The target is DNA mimic protein DMP19 C-terminal domain-containing protein, from bacteria.

Target sequence: MADGERPGKRYWSVVKPIWGAISICDGPDEFLQQFRLVPPATGHLFAAHWCQSEVRNGGLRQFFSNSTGVLAPEALVGFRAIGLAEWYDVLAEAMRFFGNPYPRNQSIRRRLLADYDRLQEKAEYPFSTLDDRFDAWLHSEPDRWERVADGFADGQQS

Starting minibinder sequence: MRRRKFSKEEIEELKEELREYLKTGKLPENMEKFVRKVIEEGDEDQLSFWLKQVRYWMEYLRD

The two are predicted to dock like this:
């Protein structure tokens, strides 16, 4: 009863069944092989969920440094599909730090971040303005991500 | 949004909480595998993030 209207519950019900089926921890080949087997809408929510959760926890740097960064391209597509234009723009800009093609290998991303830290006096965090934009969107309304994600999930049922 | 740095004591508290969740046997296999690795080898960012994910999972199991 009390949980039936919790923001985020509906999008979670879409991703929960495949939560154990897609690994973000075993490298790009495992991830891509598993990710492409799920329905597109489910994949969009899965990738968007992992990305926003990491960014909310420790910012873009944490997202890219952790194994979760393997799915940045899918999160980018997911943000567009869900209608999250500001988060799409933030993530797309942040991904340019890593070059083209985007390195799905975690060790490469960690090396690039470590090289940046080593070369910068009082290491200027490369994503600070982008983190601010992410946060500004998120905090403009209560539970904004959860409500938008729920709305996307609801739209897919029809 | 960006979490603050944790003290060494807080880091050990994060690891302890993760160990307790592992003991429940309720984590999905892929989550359990990485949580064990993060407890052993993870830095502060990995510990913080995976504790958040485990808490989300455990909260939804309640339903």
């Amino acid at each position: 009863m009390a949980d039936g209207e919790r923001p985020g519950k509906r999008y979670w019900s879409v991703v929960k069944p495949i939560w154990g089926a897609i690994s973000i921890c075993d490298g790009p080949d495992e991830f891509l092989q598993q990710f492409r087997l799920v329905p597109p809408a489910t994949g969009h929510l899965f990738a968007a969920h992992w990305c926003q959760s990491e960014v909310r926890n420790g910012g873009l740097r944490q997202f890219f440094s952790n194994s979760t960064g393997v799915l940045a391209p899918e999160a980018l597509v997911g943000f567009r599909a869900i209608g999250l234009a500001e988060w799409y723009d933030v993530l797309a800009e942040a991904m340019r730090f890593f070059g083209n093609p985007y390195p799905r290998n975690q060790s490469i991303r960690r090396r690039l971040l470590a090289d940046y830290d080593r070369l910068q006096e009082k290491a200027e965090y490369p994503f600070s303005t982008l983190d601010d934009r992410f946060d500004a969107w998120l905090h403009s309304e209560p539970d904004r991500w959860e409500r938008v994600a729920d709305g996307f999930a609801d739209g897919q049922q029809s | 949004m960006r979490r603050r740095k944790f003290s060494k004591e807080e880091i050990e508290e994060l690891k302890e909480e993760l160990r307790e969740y592992l003991k429940t046997g309720k984590l999905p296999e892929n989550m359990e595998k990485f949580v064990r690795k993060v407890i052993e080898e993870g830095d502060e960012d990995q510990l913080s993030f995976w504790l958040k994910q485990v808490r989300y999972w455990m909260e939804y199991l309640r339903d």

All structures and binding effects here are predictions, not measurements, and may be mistaken.

The first trial makes D45M+Q53R in the starting binder, and predicted affinity is lower. Both swaps lie in the binder's third helix, removing a negative charge and adding a positive one. Neither design settles into a trustworthy pose, so contacts cannot explain the drop. The starting sequence remains the template, the best design so far.

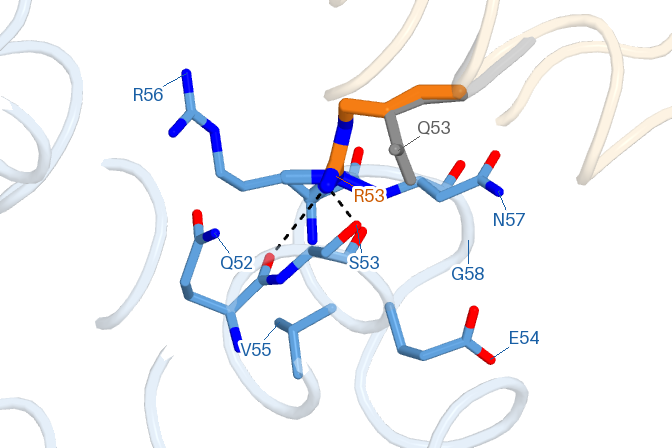
Q53R near target S53, E54 and N57, with the old binder laid onto the new pose, the old side chain gray, the new one orange and target residues blue. In every panel, a dashed line is a polar contact in that particular model; some don't hold up in repeat predictions, and the text doesn't count them.

With K33R+Y60H, the design is far more likely to bind, by the model, and becomes the template. A well-defined pose now appears. In the binder's second helix, R33 forms a salt bridge with target D26. In the third, H60 rests against target W12 and hydrogen bonds to target R6 and, through backbone, K16. Histidine's compact, polar ring may suit this mix of aromatic and charged neighbors, though either swap could be responsible.

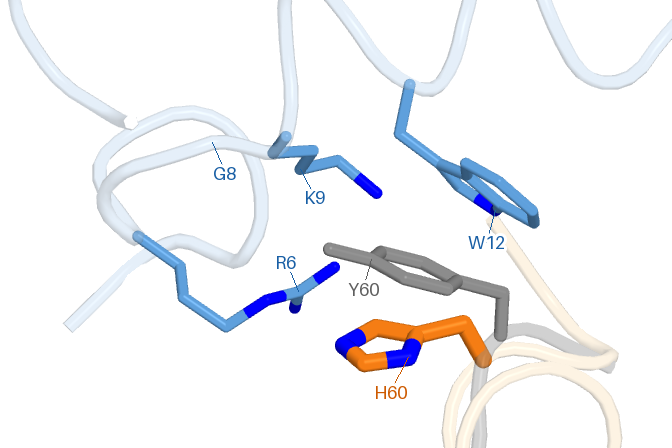
Y60H beside target R6, K9 and W12.

Next, N30I+W50H+V54A lowers predicted affinity. Binder I30 keeps the contact with target G20 and adds S23, while position 54 has no lasting contact in either form. Binder W50 lies against target C25 and the target's own W50, but histidine only grazes C25. Losing that broad ring surface is a plausible cause.

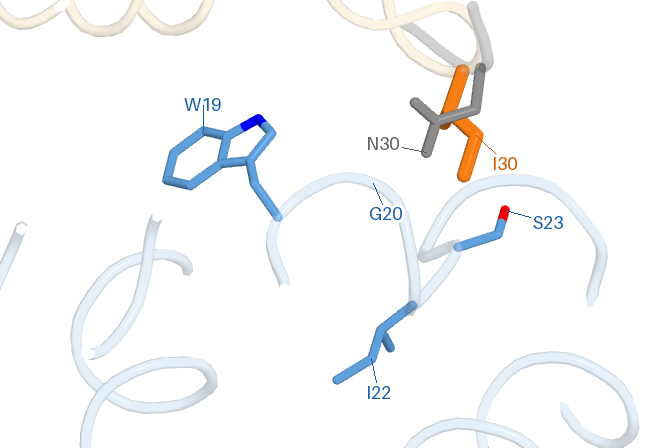
N30I near target G20 and S23.

Q46N+D63S leaves the binder much less likely to bind, by the model. Position 46 makes only glancing contacts before and after. The clearer change is at the binder's tail, where D63 pairs with target R6 and serine finds no steady partner. The hydrogen bond from binder H60 to R6 also goes, suggesting that the acid helps secure this end.

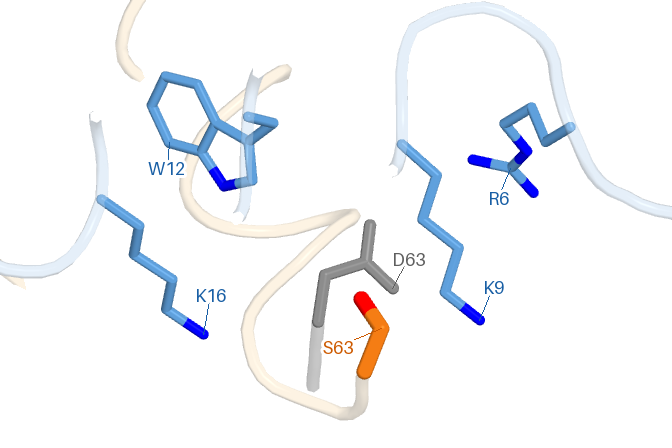
D63S near target R6, K9 and K16.

For R33F+F49W+Q53M, predicted affinity falls sharply. The variant has no reliable pose, so only the template's contacts offer clues. Phenylalanine cannot replace R33's salt bridge to target D26, and methionine cannot reproduce Q53's hydrogen bond to target S53. Tryptophan may also be too bulky where F49 meets target W50, S53 and E54.

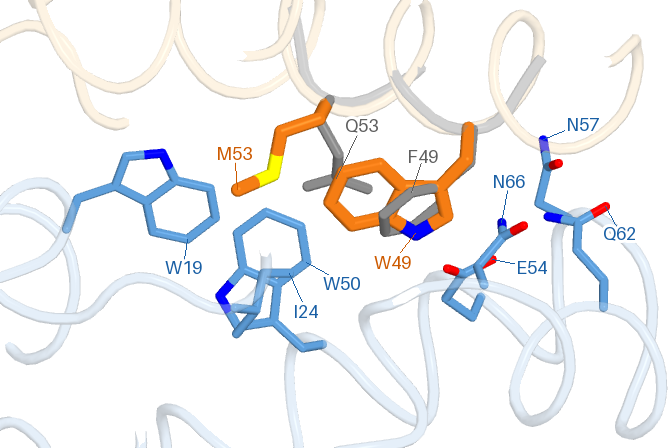
F49W+Q53M near target W50, E54 and N57, with the variant laid onto the earlier design's pose.

R3K+Y56E raises predicted affinity greatly and is carried forward. In the binder's opening loop, lysine gives up arginine's hydrogen bond to target Q62 and only brushes it. E56 stays against target W12, as tyrosine does, and adds a hydrogen bond to it. Elsewhere, binder N30 and K52 gain hydrogen bonds to target I22's backbone and to S53, while binder D43 loses its salt bridge to target R110. With such mixed changes, the gain may reflect a resettling of the whole interface.

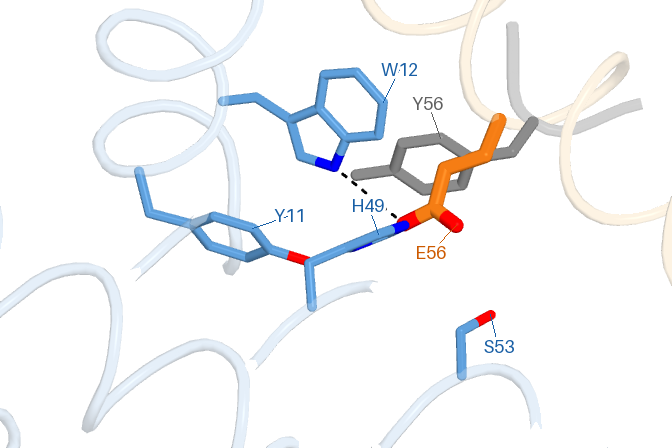
Y56E beside target Y11, W12 and H49.

The model rates R33K+F34L+F49L far less likely to bind. Binder K33 still pairs with target D26, and L34 still meets target C25. Position 49 changes most: phenylalanine spans target W50, S53, E54 and N57, whereas leucine keeps only E54. Binder W50 also leaves target C25. These conservative-looking swaps seem to loosen the center of the interface.

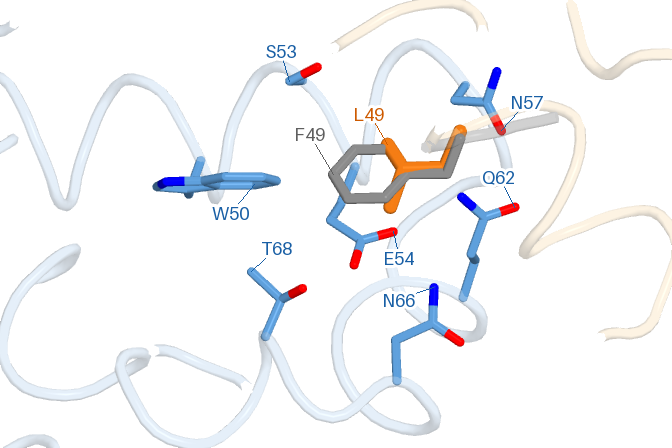
F49L among target W50, S53, E54 and N57.

Predicted affinity is also much lower with D45S+E56R+L61A. Binder positions 45 and 61 keep their contacts with target Q62 and K16. Arginine at 56 still lies against target W12 but hydrogen bonds to Y11 instead, and binder K52 loses its hydrogen bonds to target S53. Putting another positive charge one helical turn from K52 may disturb it, though the other swaps could contribute.

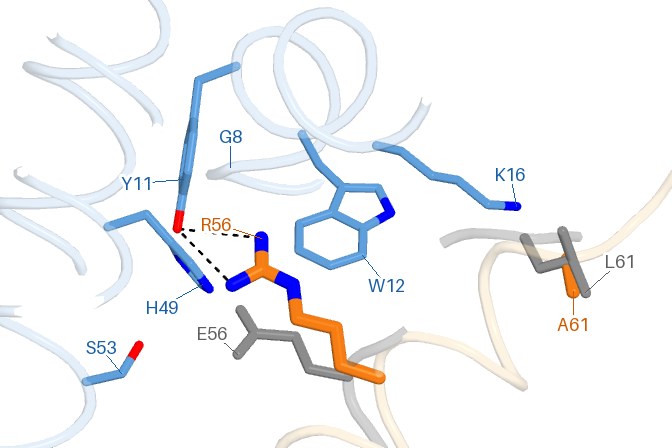
E56R+L61A near target Y11, W12 and K16.

K52L+H60Q makes binding less likely, by the model. Binder Q60 preserves histidine's contacts with target W12 and K16. Leucine at 52 escapes the nearby positive charge of target R56, but trades hydrogen bonds to target S53 and its backbone for simple contact with N57. Those bonds may be worth more than the repulsion costs.

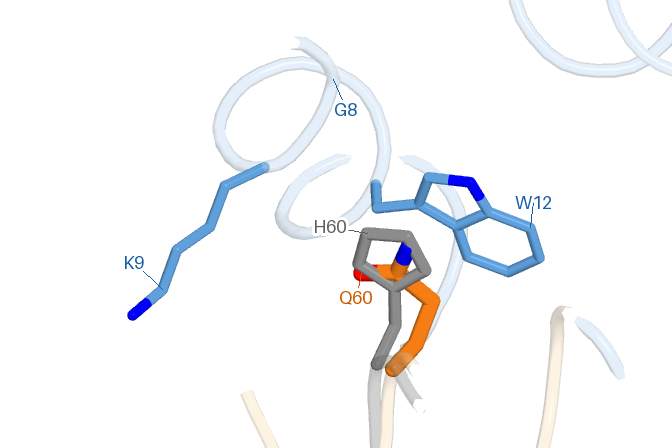
H60Q beside target K9 and W12.

The trial of Q53M+D63G brings a large drop in predicted affinity. Binder M53 nestles against target W19 and W50 but lacks glutamine's hydrogen bonds to H49 and S53. G63 makes a backbone hydrogen bond to target K9, yet loses the salt bridge to R6. At both sites a polar side chain has specific partners, and the substitute contacts apparently do not compensate.

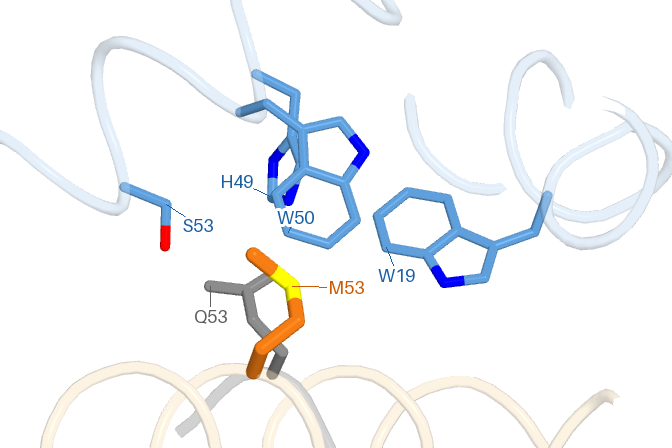
Q53M among target W19, H49, W50 and S53.

With R2Q+D63A, predicted affinity is lower. Binder position 2 has no stable contact before or after. A63 still touches target K9 but cannot pair with R6, and binder E56 loses its hydrogen bond to target W12. Serine, glycine and alanine at 63 have each appeared in designs that fare worse, which points to the missing negative charge.

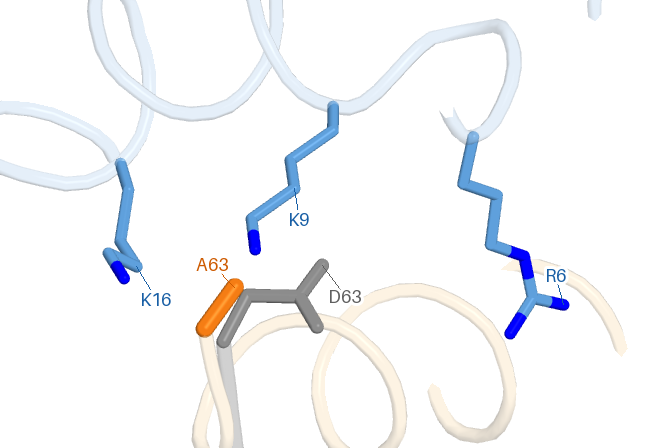
D63A near target R6, K9 and K16.

K52N+E59D is less likely to bind, by the model. Both swaps shorten side chains on the binder's third helix. N52 merely skims target N57, without lysine's hydrogen bonds to S53. D59 retains the charge of glutamate, but its salt bridge to target R6 gives way to a backbone hydrogen bond. Reach seems to matter as well as polarity.

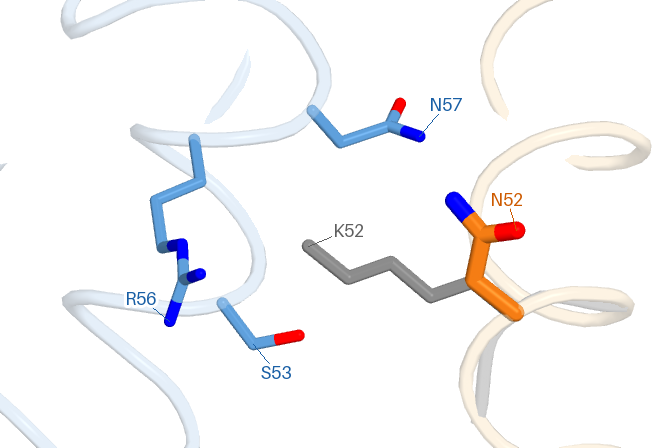
K52N near target S53, R56 and N57.

Predicted affinity drops steeply for R2E+F34S+H60F. Binder position 2 remains unengaged, and serine at 34 keeps little of phenylalanine's contact with target C25. F60 lies across target W12, S13 and K16, but the backbone hydrogen bond to K16 disappears. The cost could come from uncovering C25, from the nonpolar ring at 60, or both.

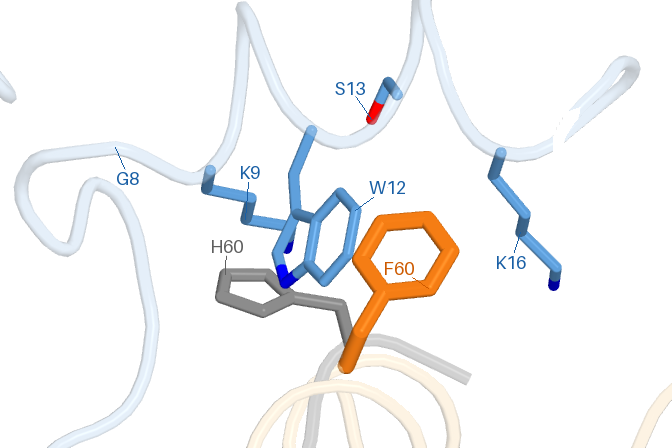
H60F beside target W12, S13 and K16.

S48A+H60L leaves the design far less likely to bind, by the model. Alanine removes the hydroxyl group of binder S48, and its hydrogen bond to target N57 is lost. Binder L60 touches target W12 and K16 but, like phenylalanine, lacks the backbone bond to K16. Hydrophobic bulk alone appears to be a poor substitute for histidine here.

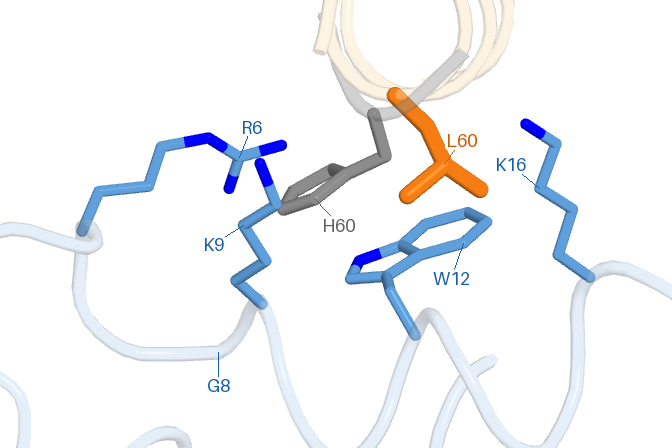
H60L near target K9, W12 and K16.

Q46E+F49I+E56F gives higher predicted affinity and becomes the template. Where binder Q46 only grazes target N66, glutamate forms a salt bridge with R110. I49 loses target W50 but holds S53, E54 and N57, more than leucine keeps, so the site apparently does not require a ring. F56 gives up the hydrogen bond to target W12 while resting against both W12 and H49, a natural setting for an aromatic side chain. Binder R2 also engages target V55, N57 and G58. No single swap can be credited.

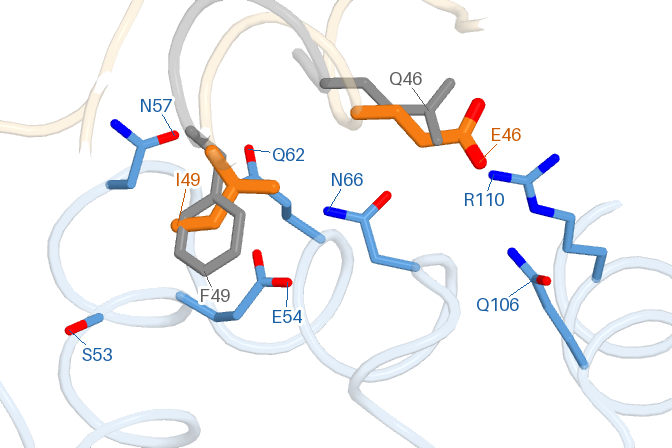
F49I+Q46E near target S53, E54, N57 and R110.

After E46S+Q53N, predicted affinity is lower. Binder N53 keeps the hydrogen bonds to target H49 and S53, stays against W50 and adds W19. Serine at 46 loses the salt bridge to target R110 and hardly reaches N66. That lost charge pair is the more evident explanation, although the shorter side chain at 53 may also matter.

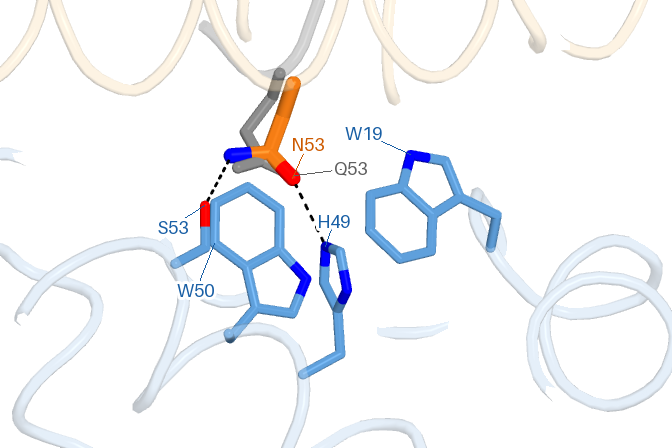
Q53N among target W19, H49, W50 and S53.

By the model, K3A+P28A is much less likely to bind. Binder P28 has only a faint contact with target W19 to lose, though proline may help shape its loop. In this template, K3 hydrogen bonds to target Q62 and pairs backbone to backbone with N57. Alanine does neither, and neighboring R2 lets go of target V55, N57 and G59, suggesting that the binder's opening loop peels away as a unit.

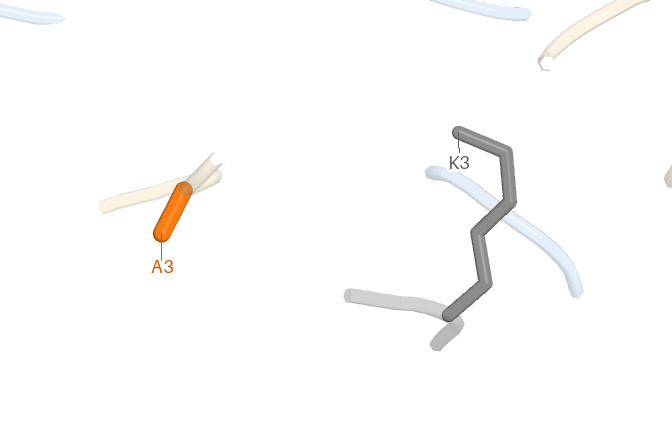
K3A, with the old binder laid onto the new pose and no target residue close enough to draw.

N30I+F34Q+D45Y reduces predicted affinity. Binder I30 touches target G20 and S23 but cannot make asparagine's hydrogen bond to the G20 backbone. Q34 retains only target C25 from the S23, C25 and D26 patch that phenylalanine covers. Y45 keeps aspartate's contacts with target Q62 and N66, yet binder R2 loses a salt bridge to target D131 and K3 loses its hydrogen bonds. The cost may be spread across these sites.

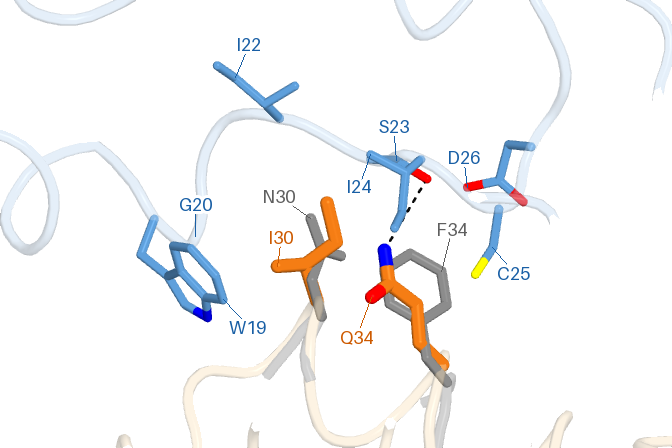
F34Q+N30I near target G20, S23, C25 and D26.

With N30H+E46I, predicted affinity is far lower. The model finds no dependable pose, so the new contacts are unknown. Isoleucine cannot form binder E46's salt bridge to target R110, and histidine may fit less well than asparagine against the backbone of target G20.

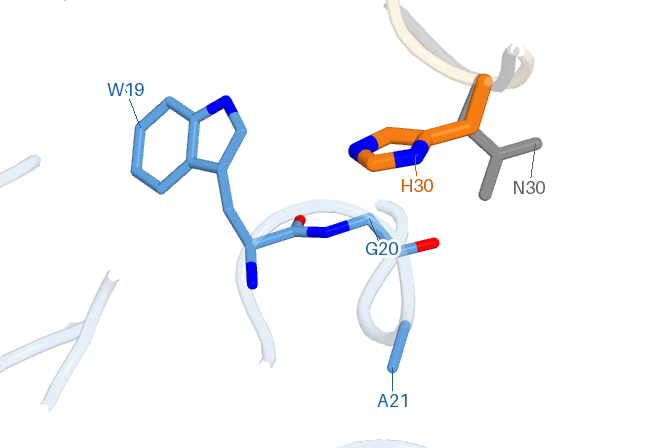
N30H near target W19, G20 and A21, with the variant laid onto the earlier design's pose.

The best design overall is the template produced by Q46E+F49I+E56F. It differs from the start by R3K+K33R+Q46E+F49I+Y56F+Y60H, with a confidently modelled interface and much higher predicted affinity.

Final sequence: MRKRKFSKEEIEELKEELREYLKTGKLPENMERFVRKVIEEGDEDELSIWLKQVRFWMEHLRD

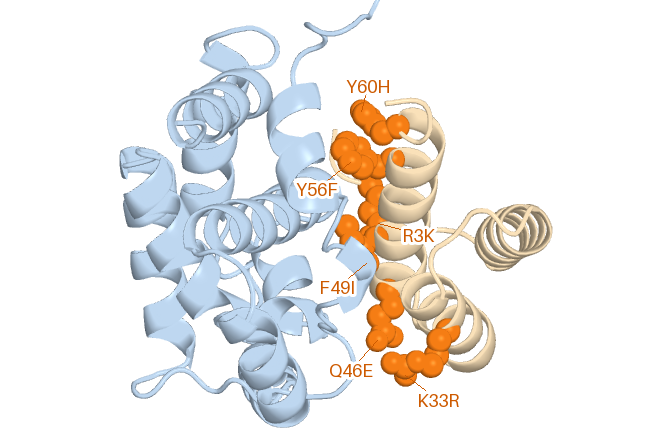
The final complex, with the target pale blue, the binder pale orange and side chains that differ from the start as orange spheres.

The predictions favor a binder whose third helix combines large nonpolar side chains with well-placed polar ones, although grouped swaps leave each preference an inference. Binder W50 and F34 cover target C25, I49 fits against target S53, E54 and N57, and F56 and W57 meet target W12, where H60 also sits. Among them, binder S48, K52 and Q53 supply hydrogen bonds to target N57, S53 and H49.

Around this center, the predictions favor complementary charges: acids at binder 43 and 46 for target R110, an acid at 63 for target R6 and K9, and arginine at 33 for target D26. Binder R2 pairs with target D131 and D135, with K3 holding the same loop against target N57 and Q62, while binder N30 bonds to the target backbone at G20.

The predictions argue against removing the acids at binder 46 and 63, shrinking F34 or W50, shortening K3 or K52, and putting purely nonpolar side chains at 30, 48, 52, 53 or 60. At 49, they favor isoleucine or phenylalanine over leucine or tryptophan, so shape appears to count as much as hydrophobicity.